User: What is the target, and where does the binder sit on it?

Model: It is a group 1 truncated hemoglobin from Myxococcia, possibly one domain of the full protein. The site combines loop residues with neighboring helices and offers hydrophobic, aromatic and charged side chains. The binder is a helical minibinder of 93 residues.

User: Here are the sequences.

Target: MSDFQSLGGEETLRPIIRSFIDRVYNDTIIGFFFMSIDKEQLIQREFEFAAQHLGAPITYTGTPIAQAHQKHPINNGHFHRRMWLLEQTLREHHVDEAIIERWLAHNKAFLKAVTNGMDCQD

Starting binder: SRLLEEMLRFFRRELGEEESEYAEELMELLEELVEEAEEVGEEDAEEFAEEARFFIELAKFVEYAKEQGVSNEDIAKLFIPSIRNFLERIRRR

Predicted complex (target, then binder):
Amino acid sequence: MSDFQSLGGEETLRPIIRSFIDRVYNDTIIGFFFMSIDKEQLIQREFEFAAQHLGAPITYTGTPIAQAHQKHPINNGHFHRRMWLLEQTLREHHVDEAIIERWLAHNKAFLKAVTNGMDCQD
Amino acid sequence: SRLLEEMLRFFRRELGEEESEYAEELMELLEELVEEAEEVGEEDAEEFAEEARFFIELAKFVEYAKEQGVSNEDIAKLFIPSIRNFLERIRRR
Repeated sequence: MSDFQSLGGEETLRPIIRSFIDRVYNDTIIGFFFMSIDKEQLIQREFEFAAQHLGAPITYTGTPIAQAHQKHPINNGHFHRRMWLLEQTLREHHVDEAIIERWLAHNKAFLKAVTNGMDCQD
Repeated sequence: SRLLEEMLRFFRRELGEEESEYAEELMELLEELVEEAEEVGEEDAEEFAEEARFFIELAKFVEYAKEQGVSNEDIAKLFIPSIRNFLERIRRR
């Protein structure tokens, strides 16, 4: 059984993603970077990204958000702030610890792939 | 304003050991924020409690980020735009 199915499928995941994006959008530290992005479009992209990594039969159709809307250099600080907000959201929704760990691990792997192709060399 | 001064001391201690133009810029912005807050005045107990919770949350994130291996420079780079934007809003009223 995939983590997507264990979590409760789309009906469970979508509210979690909206809660996460609300938190990111309103974050005092990184919310500024997202002010020009349509919130509903961001929610849909994050839903597809999460669902795919959780094992749902969904193909991610968008450009990675970090690459599409770059107004400031992407670095470890930005990504780890996003990860920190995600973890808090998942715990607030009582997501199983094992699912949280795999979810965060998938995001860390994505960071390594993105930073190899990004403008930040440090 | 006292809470903001403790926030400045915390960031100076945790981020100021690194010789970085970004850490220095962050310290200057935080000092400006303390100065602006003194001009406005804040004696509201509820507002003070909200500031305390915000500072605690930021301190926890800084500790988390350092444990994850995020450099002090990258932490400073992350905070500078938000602090600058906040200062601009205060100055406009």

How do they meet?

Model: Binder helices 3 and 4, with the loop between them, face the target's Asp27 to Ile29, Phe32, the stretch from Asn75 to Trp84, and Lys108. All structures and effects described here come from computation, with no experimental measurement. Each variant is built on the best design so far and compared with it.

User: What happens when the binder changes tyrosine 64 to methionine, aspartate 74 to threonine, phenylalanine 79 to tyrosine and arginine 89 to aspartate?

Model: Predicted binding is weaker. Tyr64 originally lies against target His80 and Trp84, Asp74 against Asn75, and Phe79 against Ile29, while Arg89 has no consistent partner. The variant cannot be placed reliably, so its new contacts are unknown.

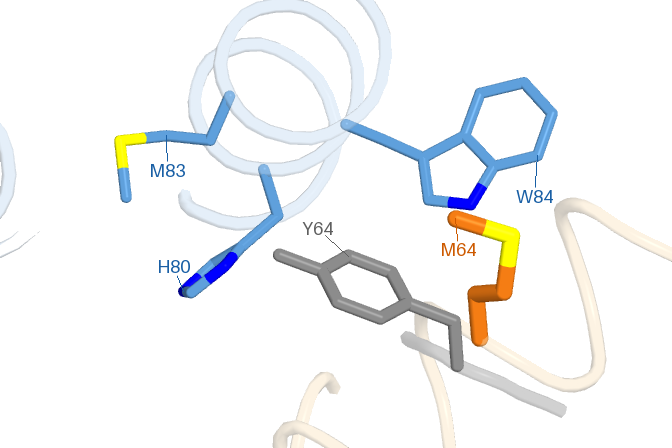
Tyrosine 64 to methionine, overlaid on the earlier pose near target His80, Met83 and Trp84, with the old side chain gray, the new one orange and target residues blue. Each close-up shows one of several predicted models, with close polar atoms joined by dashes; some don't hold up in repeat predictions, and the text doesn't count them.

User: And aspartate 74 to tyrosine with serine 82 to isoleucine?

Model: Predicted affinity falls. Both small polar residues, beside target Asn75 and Ile29 respectively, become bulkier. Crowding is plausible, but the modelled pose is too uncertain to show it.

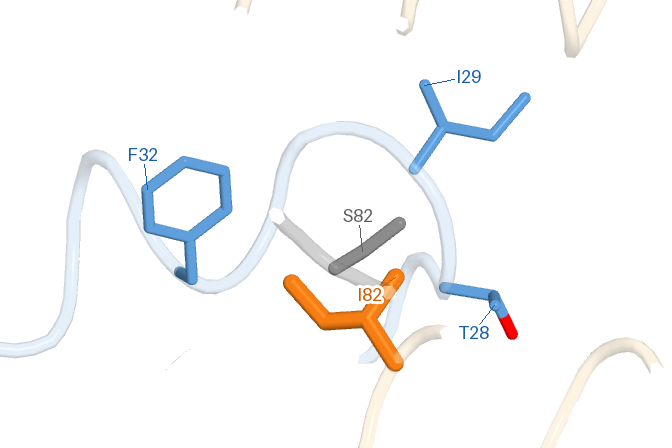
Serine 82 to isoleucine, near target Thr28, Ile29 and Phe32.

User: What about leucine 78 to tyrosine and serine 82 to asparagine?

Model: This variant scores below the starting design. Leu78 nestles among target Ile29, Gly77 and His78, and Ser82 also meets Ile29. Larger, more polar groups may suit that hydrophobic side chain poorly, though no dependable pose emerges.

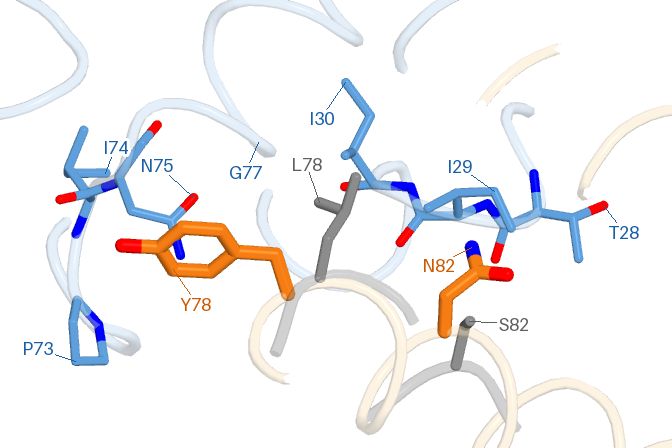
Leucine 78 to tyrosine and serine 82 to asparagine, overlaid on the earlier pose near target Thr28, Ile29, Ile30 and Gly77.

User: How does phenylalanine 54 to isoleucine do with aspartate 74 to phenylalanine?

Model: The pair is predicted to destabilize the complex. It removes a ring from beside target Thr28 and adds one where the binder meets polar Asn75. With the placement uncertain, either change could be responsible.

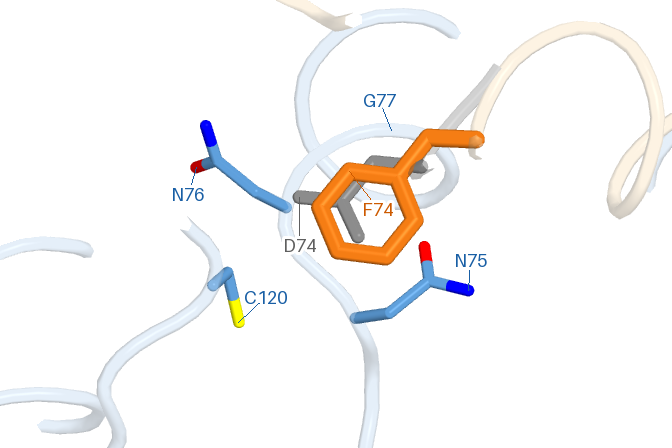
Aspartate 74 to phenylalanine, near target Asn75, Asn76 and Gly77.

User: What of phenylalanine 61 to tyrosine with aspartate 74 to tyrosine?

Model: Predicted binding is reduced. Phe61 sits against target His80, Arg81 and Trp84, where an added hydroxyl might be hard to accommodate. However, Tyr74 also appears in an earlier weaker variant, and there is no trustworthy structure to separate them.

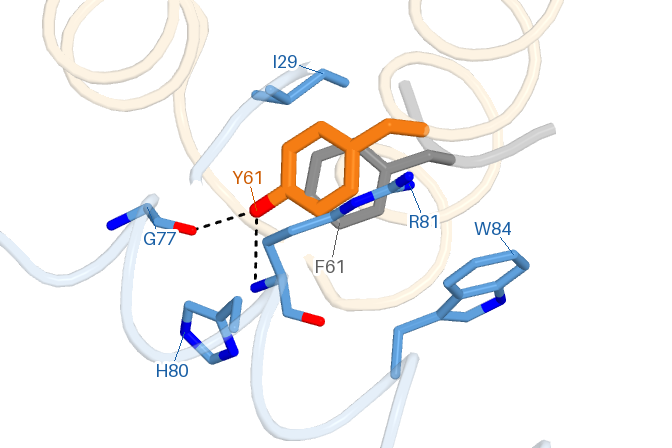
Phenylalanine 61 to tyrosine, near target His80, Arg81 and Trp84.

User: And tyrosine 64 to methionine with serine 82 to methionine?

Model: Predicted affinity drops. The binder gives up a ring beside target His80 and Trp84 and gains a long side chain at the position facing Ile29. Where the methionines settle remains unresolved.

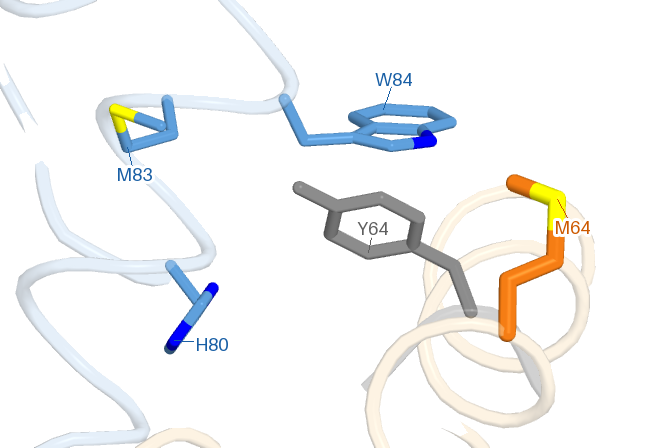
Tyrosine 64 to methionine, overlaid on the earlier pose near target His80, Met83 and Trp84.

User: What comes of phenylalanine 61 to leucine and valine 70 to proline?

Model: The variant scores below the start. Leucine offers less surface to target His80, Arg81 and Trp84, and proline could reshape the binder loop where Val70 meets Asn76 and His80. Both ideas are inferences, since the pose is unreliable.

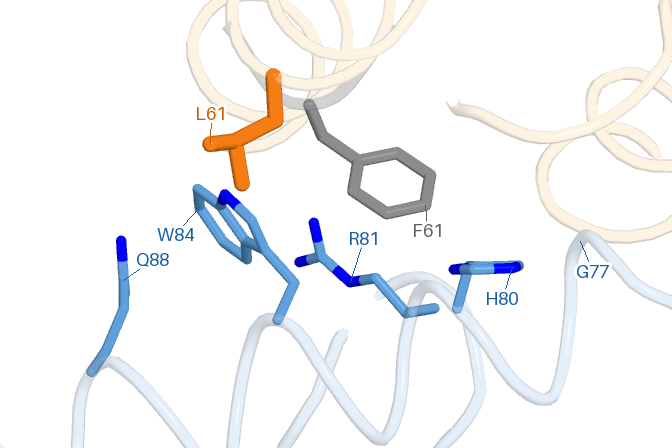
Phenylalanine 61 to leucine, overlaid on the earlier pose near target His80, Arg81 and Trp84.

User: How about phenylalanine 54 to leucine and serine 82 to alanine?

Model: Predicted binding is stronger, and this becomes the best design so far. Leu54 keeps the contact with target Thr28, and Ala82 keeps the one with Ile29. Alanine is small, nonpolar and favorable in helices, which may suit a spot where larger residues accompany weaker predictions. The gain cannot be assigned to one change.

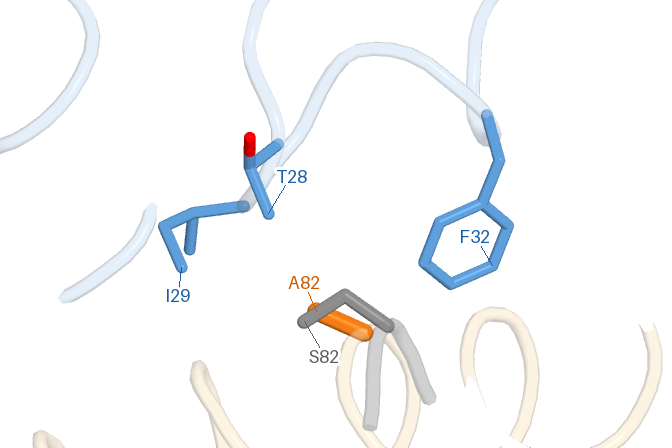
Serine 82 to alanine, near target Thr28, Ile29 and Phe32.

User: From there, what about phenylalanine 61 to alanine and proline 81 to alanine?

Model: Predicted affinity falls sharply. Binder Pro81 rests against target Phe32, and Phe61 spans His80, Arg81 and Trp84. Cutting that ring to a methyl group probably removes much of the packing, although the variant's own arrangement is uncertain.

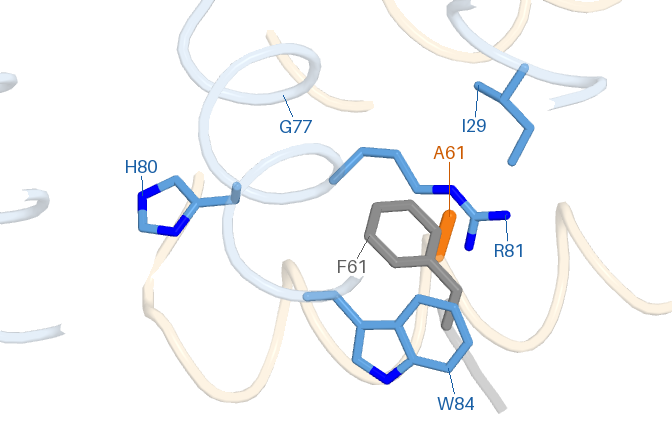
Phenylalanine 61 to alanine, near target His80, Arg81 and Trp84.

User: And leucine 78 to glutamine with asparagine 85 to tyrosine?

Model: Predicted binding is much weaker, with no reliable placement. Glutamine puts a polar amide where Leu78 meets target Ile29, Gly77 and His78, which could be costly to bury. Tyrosine also adds bulk where Asn85 only grazes target Phe32.

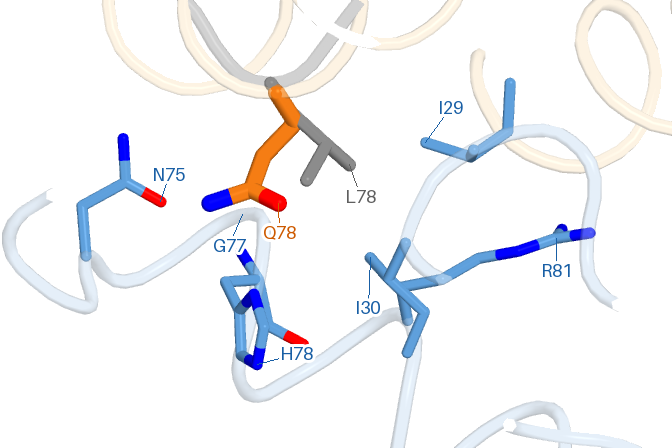
Leucine 78 to glutamine, overlaid on the earlier pose near target Ile29, Gly77 and His78.

User: What do valine 70 to leucine and asparagine 85 to glutamate do?

Model: They are predicted to destabilize the complex. Leu70 still reaches target His80 but loses valine's contact with Asn76, and Glu85 loses the light contact with Phe32. A charged group is plausibly a poor neighbor for that ring.

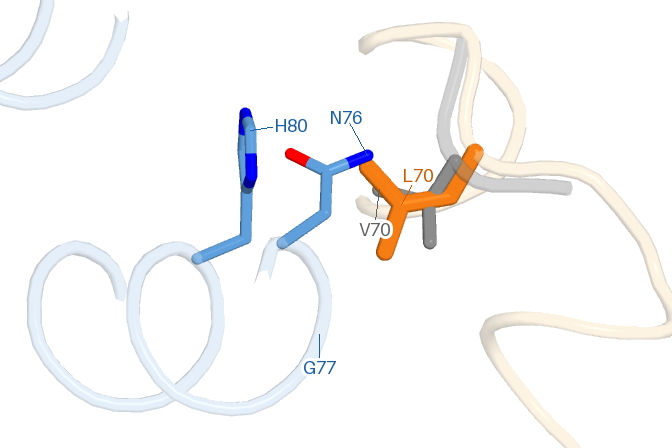
Valine 70 to leucine, near target Asn76, Gly77 and His80.

User: What about leucine 58 to threonine, valine 70 to lysine, phenylalanine 79 to tyrosine and asparagine 85 to serine?

Model: This scores far below the best design so far. Leu58 and Phe79 both contact target Ile29, and both replacements bring hydroxyls. The binder also gains a charge at the position facing Asn76 and His80, and shortens the side chain near Phe32. Lost hydrophobic packing is a reasonable guess, but no dependable pose confirms it.

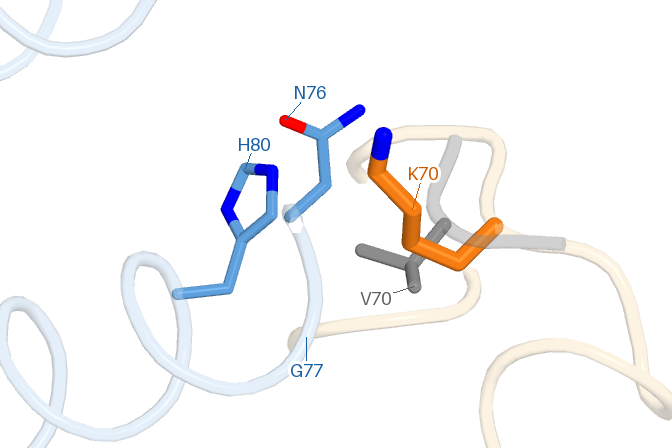
Valine 70 to lysine, near target Asn76, Gly77 and His80.

User: And phenylalanine 10 to threonine, glutamine 68 to glutamate, proline 81 to alanine and asparagine 85 to alanine?

Model: Predicted binding is reduced. Glu68 stays against target His80 and turns a hydrogen bond with Lys108 into a salt bridge, while Ala85 sits more firmly on Phe32. But Ala81 loses proline's contact with Phe32 and only brushes Phe33. Binder position 10 has no steady target contact either way, though threonine could weaken the fold. A new salt bridge does not guarantee a net gain.

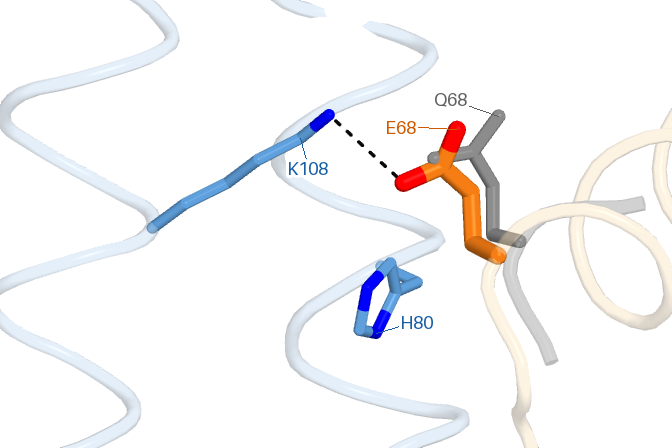
Glutamine 68 to glutamate, near target His80 and Lys108.

User: How do glutamate 57 to tyrosine and leucine 78 to lysine fare?

Model: Predicted affinity drops steeply. Glu57 forms a salt bridge with target Arg81 and a hydrogen bond with Trp84, and tyrosine cannot supply its charge. Lysine brings a positive charge to the leucine's place beside target Ile29. Either could hurt, and the new pose is unresolved.

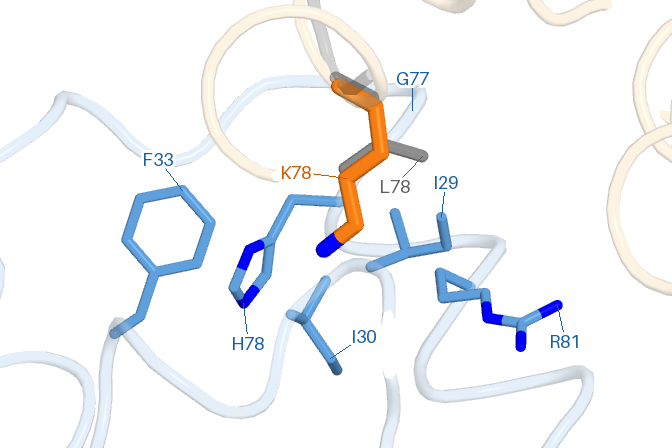
Leucine 78 to lysine, overlaid on the earlier pose near target Ile29, His78 and Arg81.

User: What about leucine 58 to methionine with asparagine 85 to histidine?

Model: Predicted binding is much stronger, making this the best design so far. Met58 retains the contact with target Ile29, and His85 lies against Phe32, which asparagine only skims. Flexible methionine and a ring facing a ring may both fit better, though their shares are unknown. The gain comes even as binder Glu57 loses its hydrogen bond to target Trp84 and binder Lys60 loses contact with it.

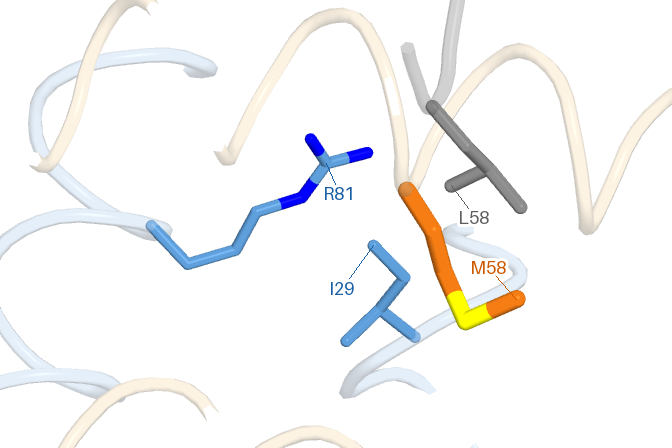
Leucine 58 to methionine, near target Ile29 and Arg81.

User: And tyrosine 22 to glutamate with phenylalanine 86 to glutamine?

Model: Predicted binding is essentially unchanged, so neither is kept. Neither original residue contacts the target consistently. Glu22 stays clear too, and Gln86 only grazes target Thr28.

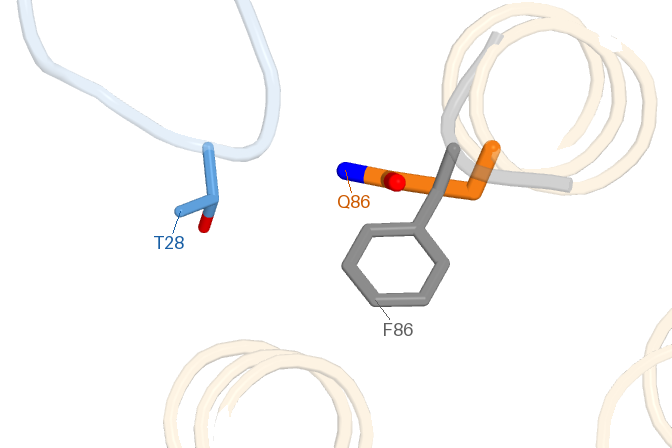
Phenylalanine 86 to glutamine, near target Thr28.

User: What of leucine 3 to glutamate, leucine 26 to phenylalanine, valine 62 to threonine and phenylalanine 86 to glutamine?

Model: Predicted affinity rises, and all four carry forward. None of the original residues contacts the target steadily, and among the replacements only Gln86 brushes it, at Thr28. Elsewhere, binder Leu54 and Glu57 gain contact with target Ile29, while Tyr64 leaves His80. A subtle shift of the binder's helices might be responsible, but direct contacts do not explain the gain.

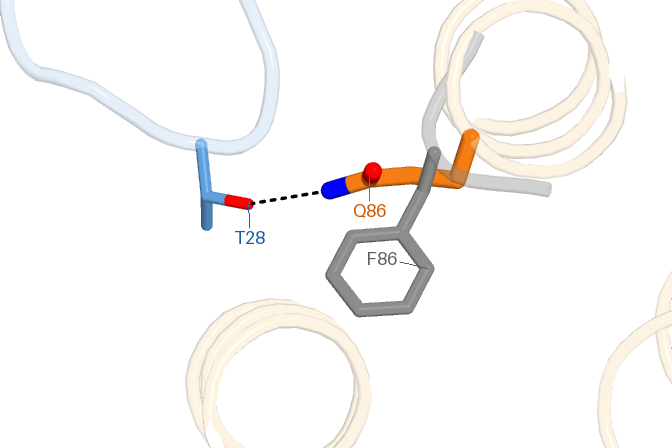
Phenylalanine 86 to glutamine, beside target Thr28.

User: How about glutamate 24 to lysine and alanine 37 to glycine?

Model: The variant scores about level with the best design so far and is set aside. Both positions lie in binder helix 2, off the interface before and after. Binder Leu54 loses contact with target Ile29, with little apparent effect.

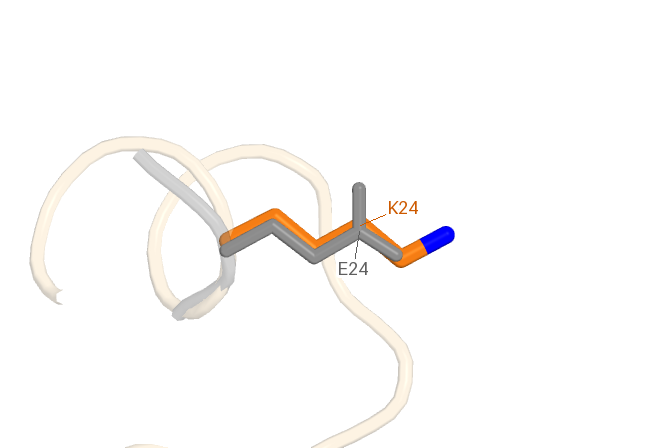
Glutamate 24 to lysine, with no target residue close enough to draw.

User: And tyrosine 64 to leucine with histidine 85 to asparagine?

Model: Predicted binding is far weaker. Leu64 still meets target Trp84 and Asn85 still meets Phe32, but both have lost their rings. Binder Leu54 also slips from target Ile29, and Glu57 from Thr28 and from the like-charged Asp27. The loss fits a preference for aromatic partners, without showing which ring matters more.

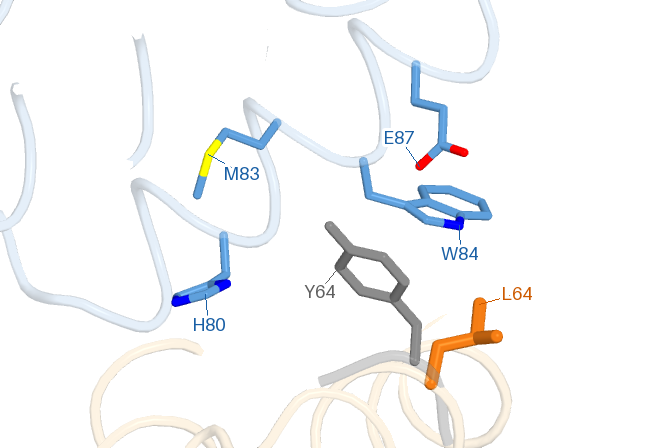
Tyrosine 64 to leucine, near target His80, Met83, Trp84 and Glu87.

User: Which design comes out best overall?

Model: The one that adds Glu3, Phe26, Thr62 and Gln86 to the earlier Leu54, Ala82, Met58 and His85. Its predicted binding is much stronger than the start's, and its interface is modelled with confidence.

Final binder: SRELEEMLRFFRRELGEEESEYAEEFMELLEELVEEAEEVGEEDAEEFAEEARLFIEMAKFTEYAKEQGVSNEDIAKLFIPAIRHQLERIRRR

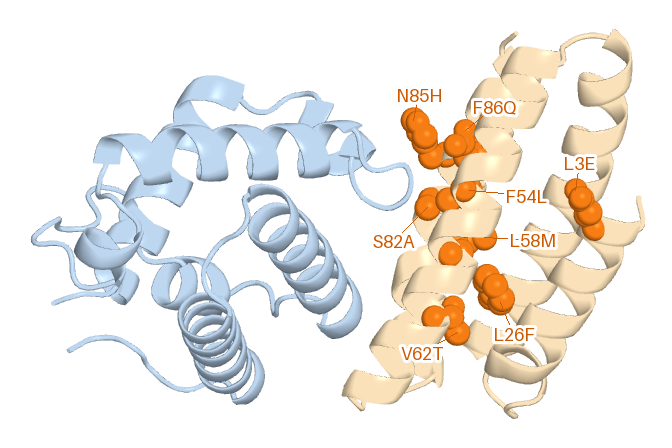
The final complex, with the target pale blue, the binder pale orange and side chains that differ from the start as orange spheres.

User: What does this target want from a binder?

Model: The predictions favor a nonpolar cluster around target Ile29, made of binder Leu54, Met58, Leu78, Phe79 and a small Ala82. They favor Phe61 against target His80, Arg81 and Trp84, Tyr64 against Trp84, and Pro81 and His85 against Phe32, with the proline also reaching Phe33. Binder Val70 meets target His80. Among polar contacts, the best design keeps Glu57's salt bridge with target Arg81 and hydrogen bonds from Gln68 to Lys108 and from Asp74 to Asn76.

The predictions disfavor polar or charged replacements at binder position 78, larger residues at 82, aromatic ones at 74, and giving up the rings at 61, 64 and 85. Because changes always come in groups, each preference is an inference from combinations.